How does a binder grip a surface where oily side chains lie among acidic ones and backbone groups need hydrogen bond partners? Covering the oily parts is favorable, but every polar group stripped of water asks for something in return. That is the problem posed by this site on Phi92_gp024, built from strands, helices and loops.

The target sequence: MYKLYKGKDKFTGNTSGFYVTPRGVAVFDWIPGTPDREMISLVKLSEQEYTYGDITTFYSRAENPKLIAEWE

Our starting binder, a nanobody: EVQLVESGGGLVQPGGSLRLSCAASGSGFDIVVSAWYRQAPGKGRELVAGINAGGSTHYADSVKGRFTISRDNAKNTLYLQMNSLRPEDTAVYYCAFYVRRGGSYYLYTYWGQGTLVTVSS

This is the structural model for those sequences.
């Protein structure tokens, strides 16, 4: 189960992507003006290159996260 | 500190070609994905093409078959070869690098200043 969220990062104050996977969570800037579809494509392109933190990072950093996409 | 410098923009007729370059300077970071974005007047910024560290690529539907993204890892330079240009490709083109520092799960985004591409007869 792979989920991409968009939300405010409580640490930075910026709009961020939170990519939640069985391996943990990766966090990245959500580029202003980028449609959801294009951010999903970038995540799929680069997910094998990500470093994953503990899932508690998602719970502690994400403010009001909105689910953008999910896949198996 | 990461600095990105674009070049190669200009005026070209429909059907023409341009090659954009984006040179990255700095050290102490890993580039996870590199991308070209564009912004037409009065429009939002949109993704054109991306390439990951392993060389896999993604293209927006509007540019597939006409544009080619590539990287020279030794020079930290990102390229966009644009062929068969159309008036609707007119925009300011930006390079963007998503980078990781120190093995972190957080990716920072760095942007170039933009280079103008105008396609007009």
């Amino acid at each position: 189960m792979y989920k991409l969220y968009k939300g405010k990062d409580k640490f930075t104050g910026n709009t961020s992507g939170f990519y939640v996977t069985p391996r943990g969570v990766a966090v990245f800037d959500w580029i202003p003006g980028t449609p959801d579809r294009e951010m999903i494509s970038l995540v799929k392109l680069s997910e094998q290159e990500y470093t994953y933190g503990d899932i508690t990072t998602f719970y502690s950093r994400a403010e009001n996260p909105k689910l953008i996409a999910e896949w198996e | 500190e990461v600095q990105l410098v674009e070049s190669g923009g200009g005026l070209v007729q429909p059907g023409g070609s341009l090659r954009l370059s984006c040179a990255a300077s700095g050290s102490g970071f890993d580039i996870v994905v590199s991308a070209w974005y564009r912004q037409a007047p009065g429009k939002g910024r949109e993704l054109v093409a991306g390439i990951n560290a392993g060389g896999s690529t993604h293209y927006a539907d509007s540019v597939k078959g006409r544009f080619t993204i590539s990287r020279d890892n030794a020079k930290n330079t990102l390229y966009l070869q644009m062929n068969s240009l159309r008036p609707e490709d007119t925009a300011v083109y930006y390079c963007a690098f998503y980078v990781r520092r120190g093995g972190s799960y957080y990716l920072y985004t760095y942007w170039g200043q933009g280079t103008l591409v105008t396609v007009s007869s």

Every structure here, and every gain, loss or tie, is computed rather than measured. Numbering runs sequentially along each chain, without an antibody scheme. Each design makes swaps in the template, the best binder so far. At the outset, the binder's CDR3 loop runs along the target strand containing V27, while CDR1 and CDR2 meet the target around L45 and E49.

Problem: The claim is that R100K, in CDR3, makes a better predicted binder than the starting template. Agree or disagree?

Solution: Agree, it is predicted to bind better. Lysine keeps arginine's hydrogen bond to the backbone of target E49 and adds one to target T51. The charge is unchanged, so perhaps the smaller tip fits this polar spot better. K100 enters the template.

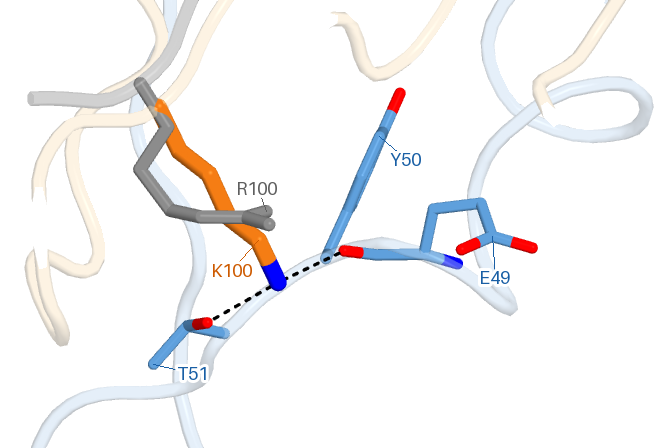
R100K beside target E49, Y50 and T51, with the old side chain gray, the new one orange and target residues blue. The close-ups each come from a single predicted structure, whose polar contacts are dashed; the description keeps to bonds found in a majority of the models.

Problem: Explain briefly how S104L with T109I, both in CDR3, changes binding.

Solution: The pair severely erodes predicted binding. In the template, S104 grazes target T51 and T109 grazes target D29. With both hydroxyl side chains replaced by hydrocarbon, no reliable bound structure emerges, and we cannot say which swap is responsible. We keep neither.

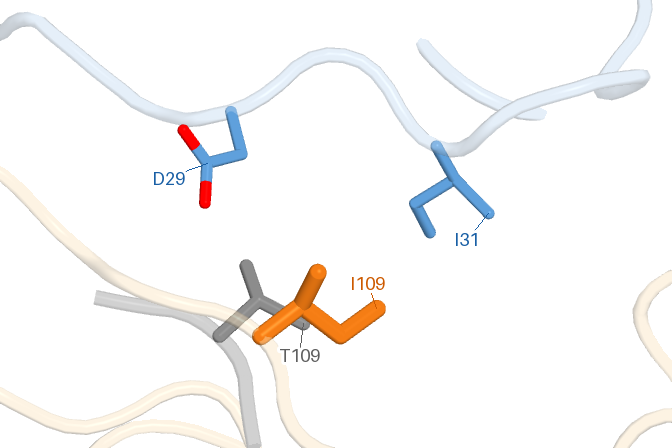
T109I near target D29 and I31.

Problem: Does the design with L107G and Y108T, in CDR3, bind more tightly than the template?

Solution: No, it is predicted to bind far less tightly. Binder L107 pairs its backbone with target V27 and rests against target F28 and Y50, whereas binder Y108 has no consistent contact. The new design cannot be placed with confidence. Glycine may remove packing and loosen the strand, though its effect is not isolated. The template stands.

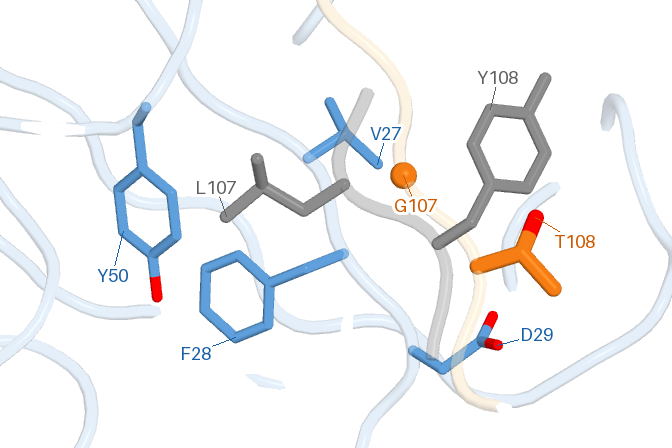
L107G and Y108T with target V27, F28, D29 and Y50.

Problem: What is the expected binding outcome of S56Y in CDR2 with S104G in CDR3?

Solution: Probably much diminished binding. Binder S56 only brushes target L45, as binder S104 does target T51. Adding bulk at one and flexibility at the other leaves no dependable model of the complex, and such faint contacts do not explain why. Both serines stay.

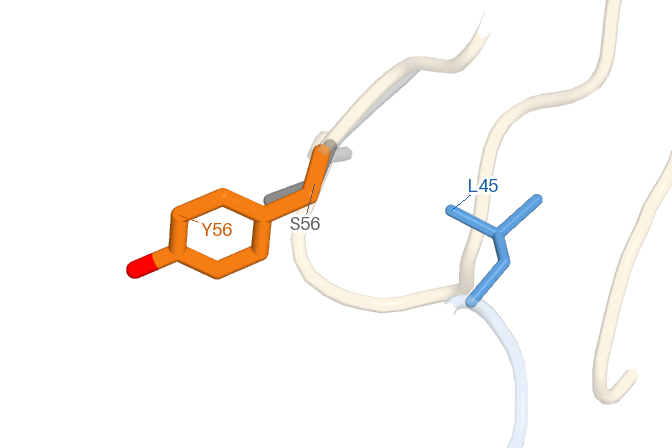
S56Y next to target L45.

Problem: Is S104V alone an upgrade over the template?

Solution: No, it is a large predicted downgrade. Valine skims target T51 just as serine does, and binder Y106 even gains packing against target F28 and D29. The contacts do not account for the loss. We retain serine.

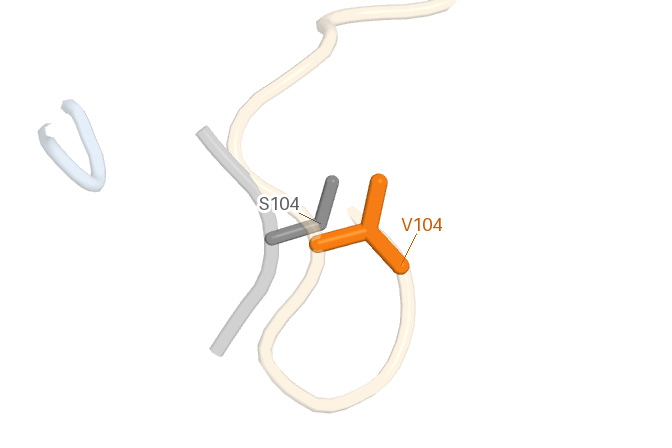
S104V, with no target residue near enough to draw.

Problem: Which way does affinity move with N52G in CDR2 and T109S in CDR3?

Solution: Upward, by prediction. Where threonine hardly reaches target D29, serine hydrogen bonds to it through both backbone and side chain, and also lies against target I31. Glycine gives up asparagine's bond to the backbone of target L45, but binder V32 and A53 gain backbone bonds to target S46, and binder Y37 bonds to target T34. Smaller residues may let the surfaces settle together, although V32 and V33 of the binder each lose some packing. Both swaps join the template and share the credit.

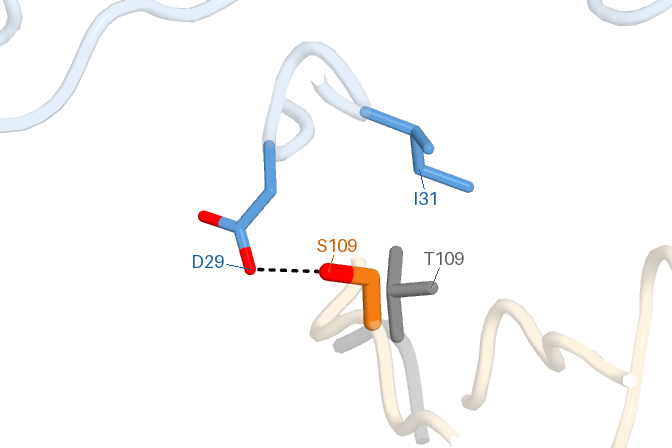
T109S alongside target D29 and I31.

Problem: Suppose someone claims that Y106P, in CDR3, improves on the template. Agree or disagree?

Solution: Disagree; predicted binding is far worse. The tyrosine lies against target T12, V27, D29 and R61 and hydrogen bonds to that aspartate. Proline lacks its reach and its hydroxyl and constrains the backbone, which plausibly explains why no convincing complex appears. Y106 stays.

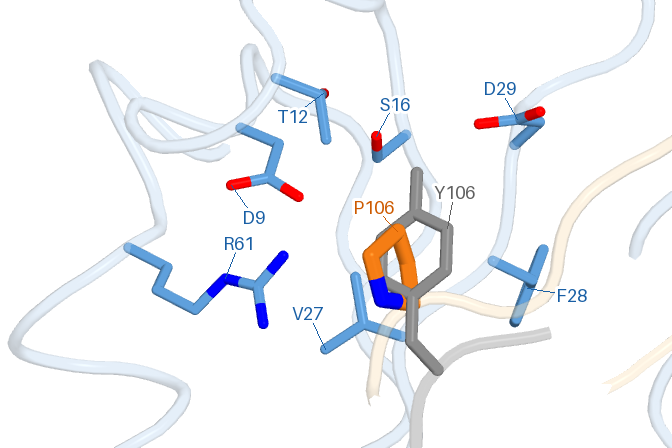
Y106P among target residues including T12, V27, D29 and R61.

Problem: What does S104A do to binding?

Solution: It sharply erodes computed binding. Alanine keeps the glancing contact with target T51, and the neighboring binder tyrosines gain contacts, so again the interface offers no explanation. Since valine also loses on its own, we might infer that serine's hydroxyl supports the loop's shape. The template is unchanged.

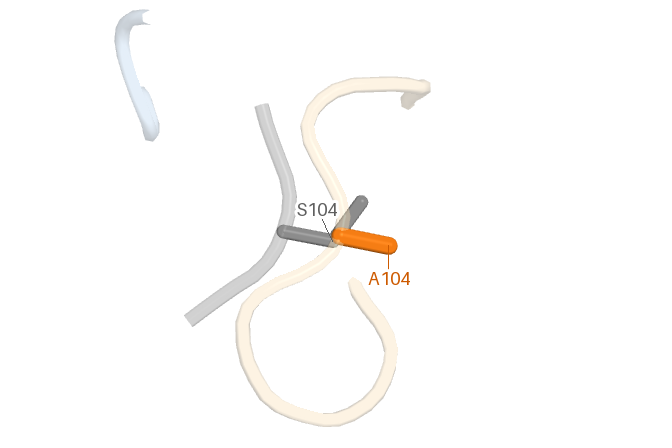
S104A, with no target residue within drawing distance.

Problem: With Y106L and S109N in CDR3, does the binder hold the target more tightly than the template does?

Solution: No, less tightly in the model. Leucine retains only the packing against target V27, and asparagine only that against target I31. Both positions lose their hydrogen bonds to target D29, suggesting that this carboxylate is better served by the two hydroxyls. Neither swap is kept.

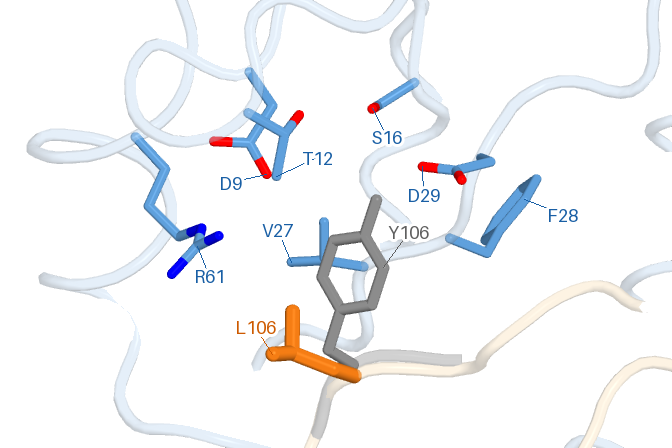
Y106L facing target residues including T12, V27, D29 and R61.

Problem: What binding outcome should we expect from A35F in CDR1 with Y98W in CDR3?

Solution: Probably improved binding. Alanine makes no lasting contact, but phenylalanine reaches target I31 and L42. Tryptophan preserves tyrosine's contacts with target F28 and I31 and its bond to the backbone of target D29, while extending to target M39 and V43. The larger rings appear to fill a hydrophobic hollow between strand and helix, with the indole still supplying a hydrogen bond donor. The pair enters the template.

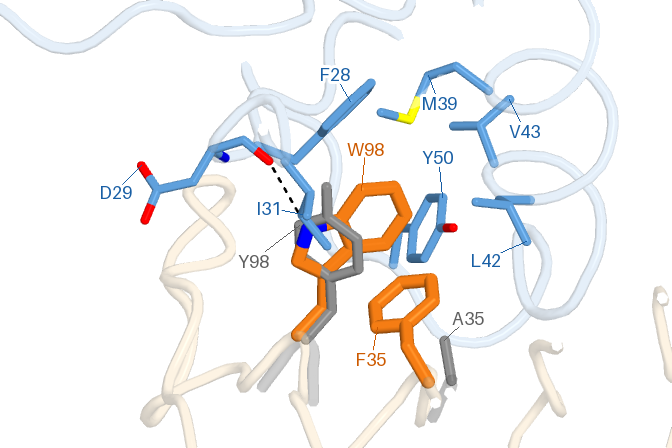
Y98W and A35F with target F28, D29, I31, M39, L42 and V43.

Problem: Is G50P in CDR2 with S109E in CDR3 an upgrade for binding?

Solution: No, it is a steep predicted downgrade. Proline packs more fully than glycine against target L42 and L45, but binder V32 and A53 lose their bonds to target S46. Glutamate forfeits serine's bonds to target D29 and brings a negative charge near that aspartate, where repulsion is likely. Either swap could be costly, and both are dropped.

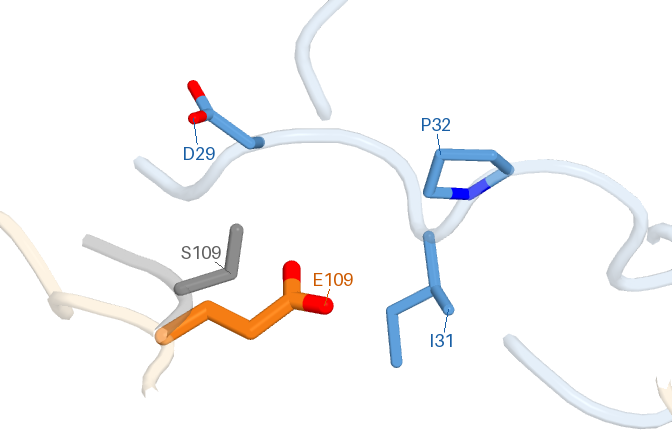
S109E near target D29, I31 and P32.

Problem: In which direction do V33L in CDR1 and Y105Q in CDR3 move affinity?

Solution: Downward, as computed. Leucine firms up valine's light contacts with target L42, L45 and S46, yet the two backbone bonds to target S46 disappear, perhaps through crowding. Glutamine adds hydrogen bonds to target V25 and T57 but loses tyrosine's packing against target V27, Y52 and R61, and its bond to that arginine. We keep the template.

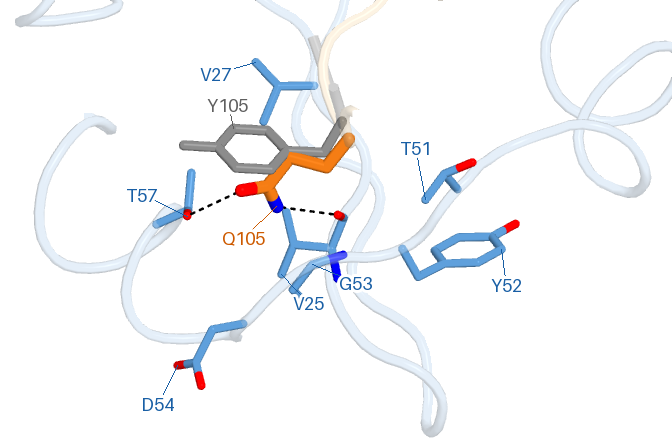
Y105Q with target V25, V27, Y52, G53 and T57.

Problem: Now the claim is that Y105Q paired with G50L in CDR2 beats the template. Agree or disagree?

Solution: Disagree; predicted binding is about equal. Leucine leans on target L45, which glycine scarcely meets. Glutamine here packs only against target T51, losing even the backbone pairing with target V27. Other contacts come and go without clearly explaining the tie, though it suggests that binder Y105 is replaceable. Neither swap is adopted.

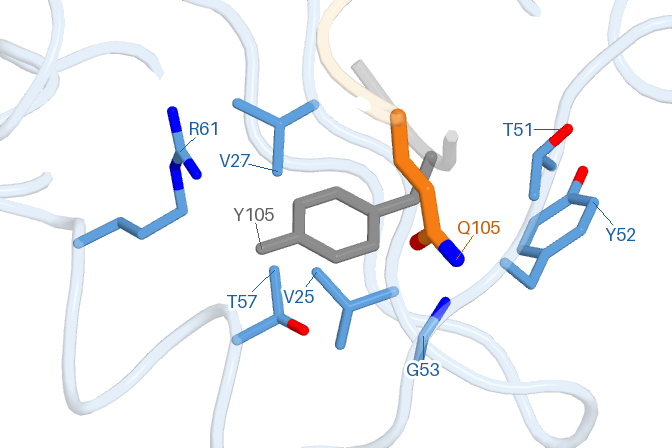
Y105Q with target V27, T51, Y52, T57 and R61.

Problem: Explain how A53Y in CDR2 with W98I in CDR3 changes binding.

Solution: Together they greatly weaken modelled binding. Isoleucine keeps only target I31, abandoning tryptophan's contacts with target F28, M39 and V43 and its bond to the target D29 backbone. Tyrosine meets target E49, but alanine's backbone bond to target S46 is gone. A partly emptied hollow is a likely contributor. Both swaps are discarded.

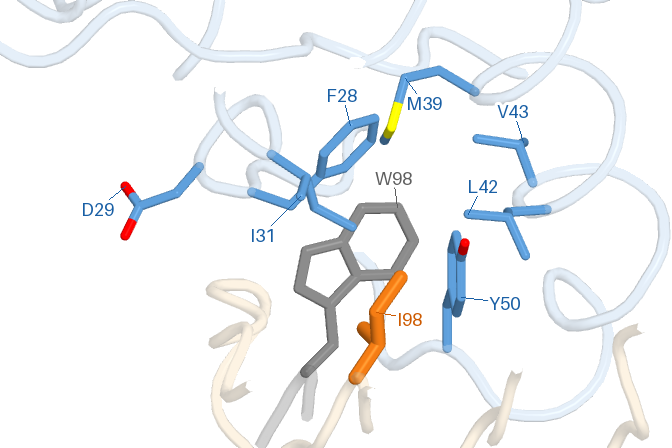
W98I amid target F28, D29, I31, M39 and V43.

Problem: Does the design with Y105W and L107V in CDR3 bind more tightly than the template?

Solution: No, we predict it binds less tightly. Backbone pairing survives at both positions. Tryptophan covers the same residues as tyrosine but lacks its hydrogen bond to target R61, and the shorter valine keeps target F28 while losing target Y50. Binder K100 also loses its bond to target E49. The bigger ring seems to offer little in exchange, and the template stands.

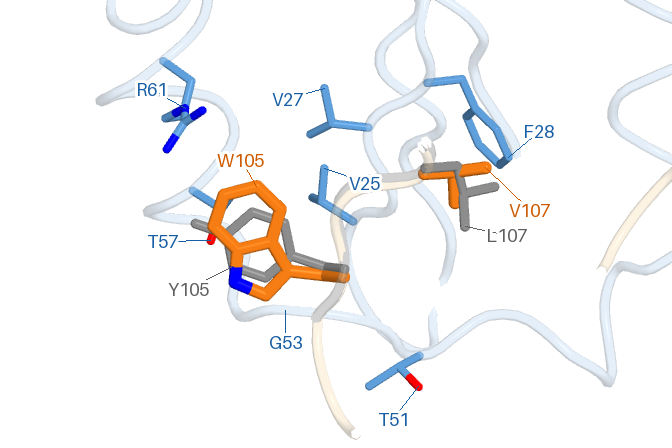
Y105W and L107V beside target V27, F28, T57 and R61.

Problem: What is the expected result of G52N in CDR2 with Y105P in CDR3?

Solution: Probably diminished binding. Asparagine regains its bond to the target L45 backbone, while the bonds to target S46 and T34 that arrived with N52G and T109S vanish. That hints that glycine makes room for them. Proline holds the backbone bond to target V27 but loses tyrosine's contacts with target T57 and R61. We carry neither forward.

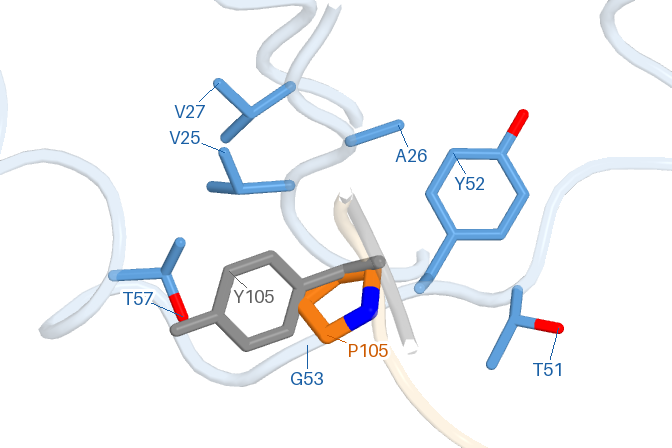
Y105P near target V27, Y52, G53 and T57.

Problem: Is H58R, in CDR2, an upgrade over the template?

Solution: No, it is a predicted downgrade. Histidine hydrogen bonds to target E38 and nestles against target E38, S41, L42 and L45. Arginine forms a salt bridge with that glutamate but packs only against the serine. Apparently the charge pair does not repay the lost fit along the helix. H58 stays.

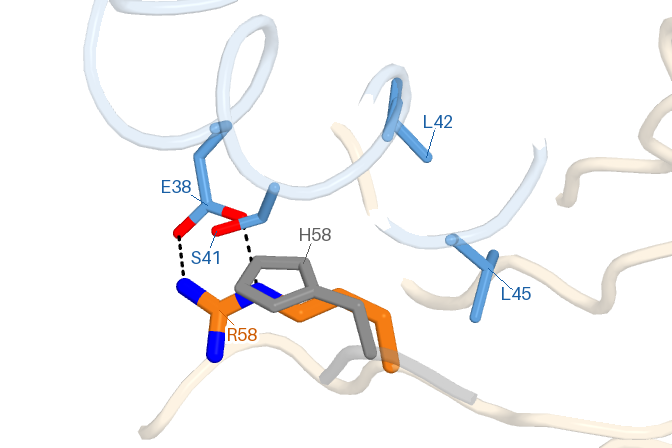
H58R with target E38, S41, L42 and L45.

Problem: Where does affinity go with Y105T and L107H in CDR3?

Solution: Upward, in the prediction. Histidine preserves leucine's backbone bonds to target V27 and D29 and its packing against target F28 and Y50. It adds contacts with target A26 and T51, plus hydrogen bonds to the backbones of target V27 and T51. Threonine keeps the strand pairing and sits against target T51 and Y52, giving up target G53, T57 and R61. A ring that both packs and satisfies backbone groups may suit this spot, though the swaps are only seen together. Both are kept.

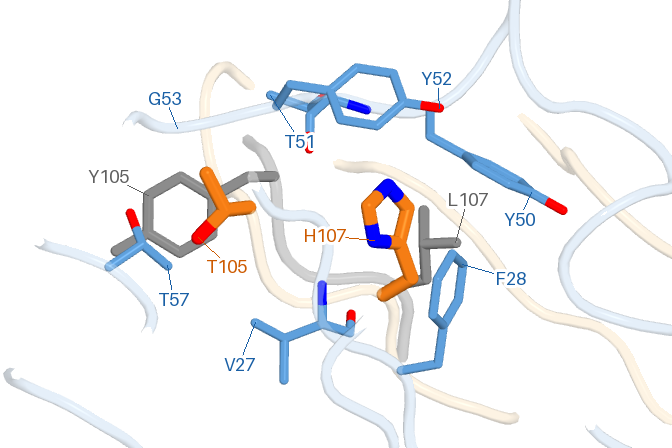
Y105T and L107H with target V27, F28, Y50, T51 and Y52.

This design is the best overall, and is predicted to bind far better than the start. It carries A35F, N52G, Y98W, R100K, Y105T, L107H and T109S.

Its sequence: EVQLVESGGGLVQPGGSLRLSCAASGSGFDIVVSFWYRQAPGKGRELVAGIGAGGSTHYADSVKGRFTISRDNAKNTLYLQMNSLRPEDTAVYYCAFWVKRGGSTYHYSYWGQGTLVTVSS

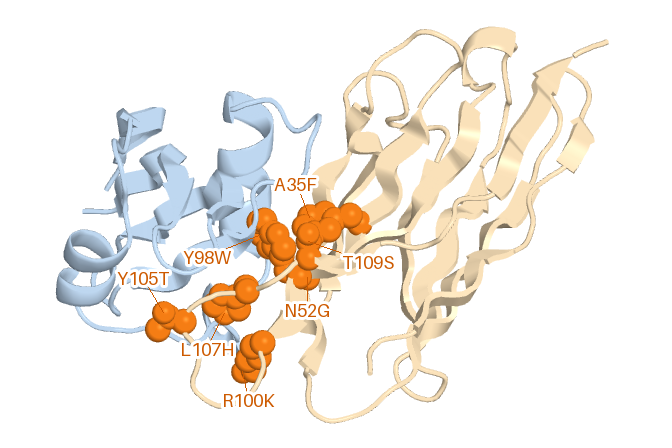
The whole final complex, with the target pale blue, the binder pale orange and side chains that differ from the start as orange spheres.

So what does this target want? The predictions favor a CDR3 that pairs its backbone with target V27 and D29 and offers that aspartate hydroxyls from binder Y106 and S109. They favor histidine at binder position 107 together with threonine at 105, and lysine at 100 by target E49. For the hydrophobic patch of target F28, I31, M39, L42 and V43, they favor large rings at binder positions 35 and 98, with framework Y37 and W111 also covering target I31. Along the target helix, they favor binder H58 and the small G52 and A53.

The predictions argue against replacing binder S104, however idle it looks, against proline at 106, and against trading histidine's packing at 58 for a salt bridge. With less certainty, because those swaps come in pairs, they discourage shrinking binder positions 98 or 107 and putting a larger or acidic residue at 109. The favored side chains cover the oily surface while leaving its polar neighbors with partners.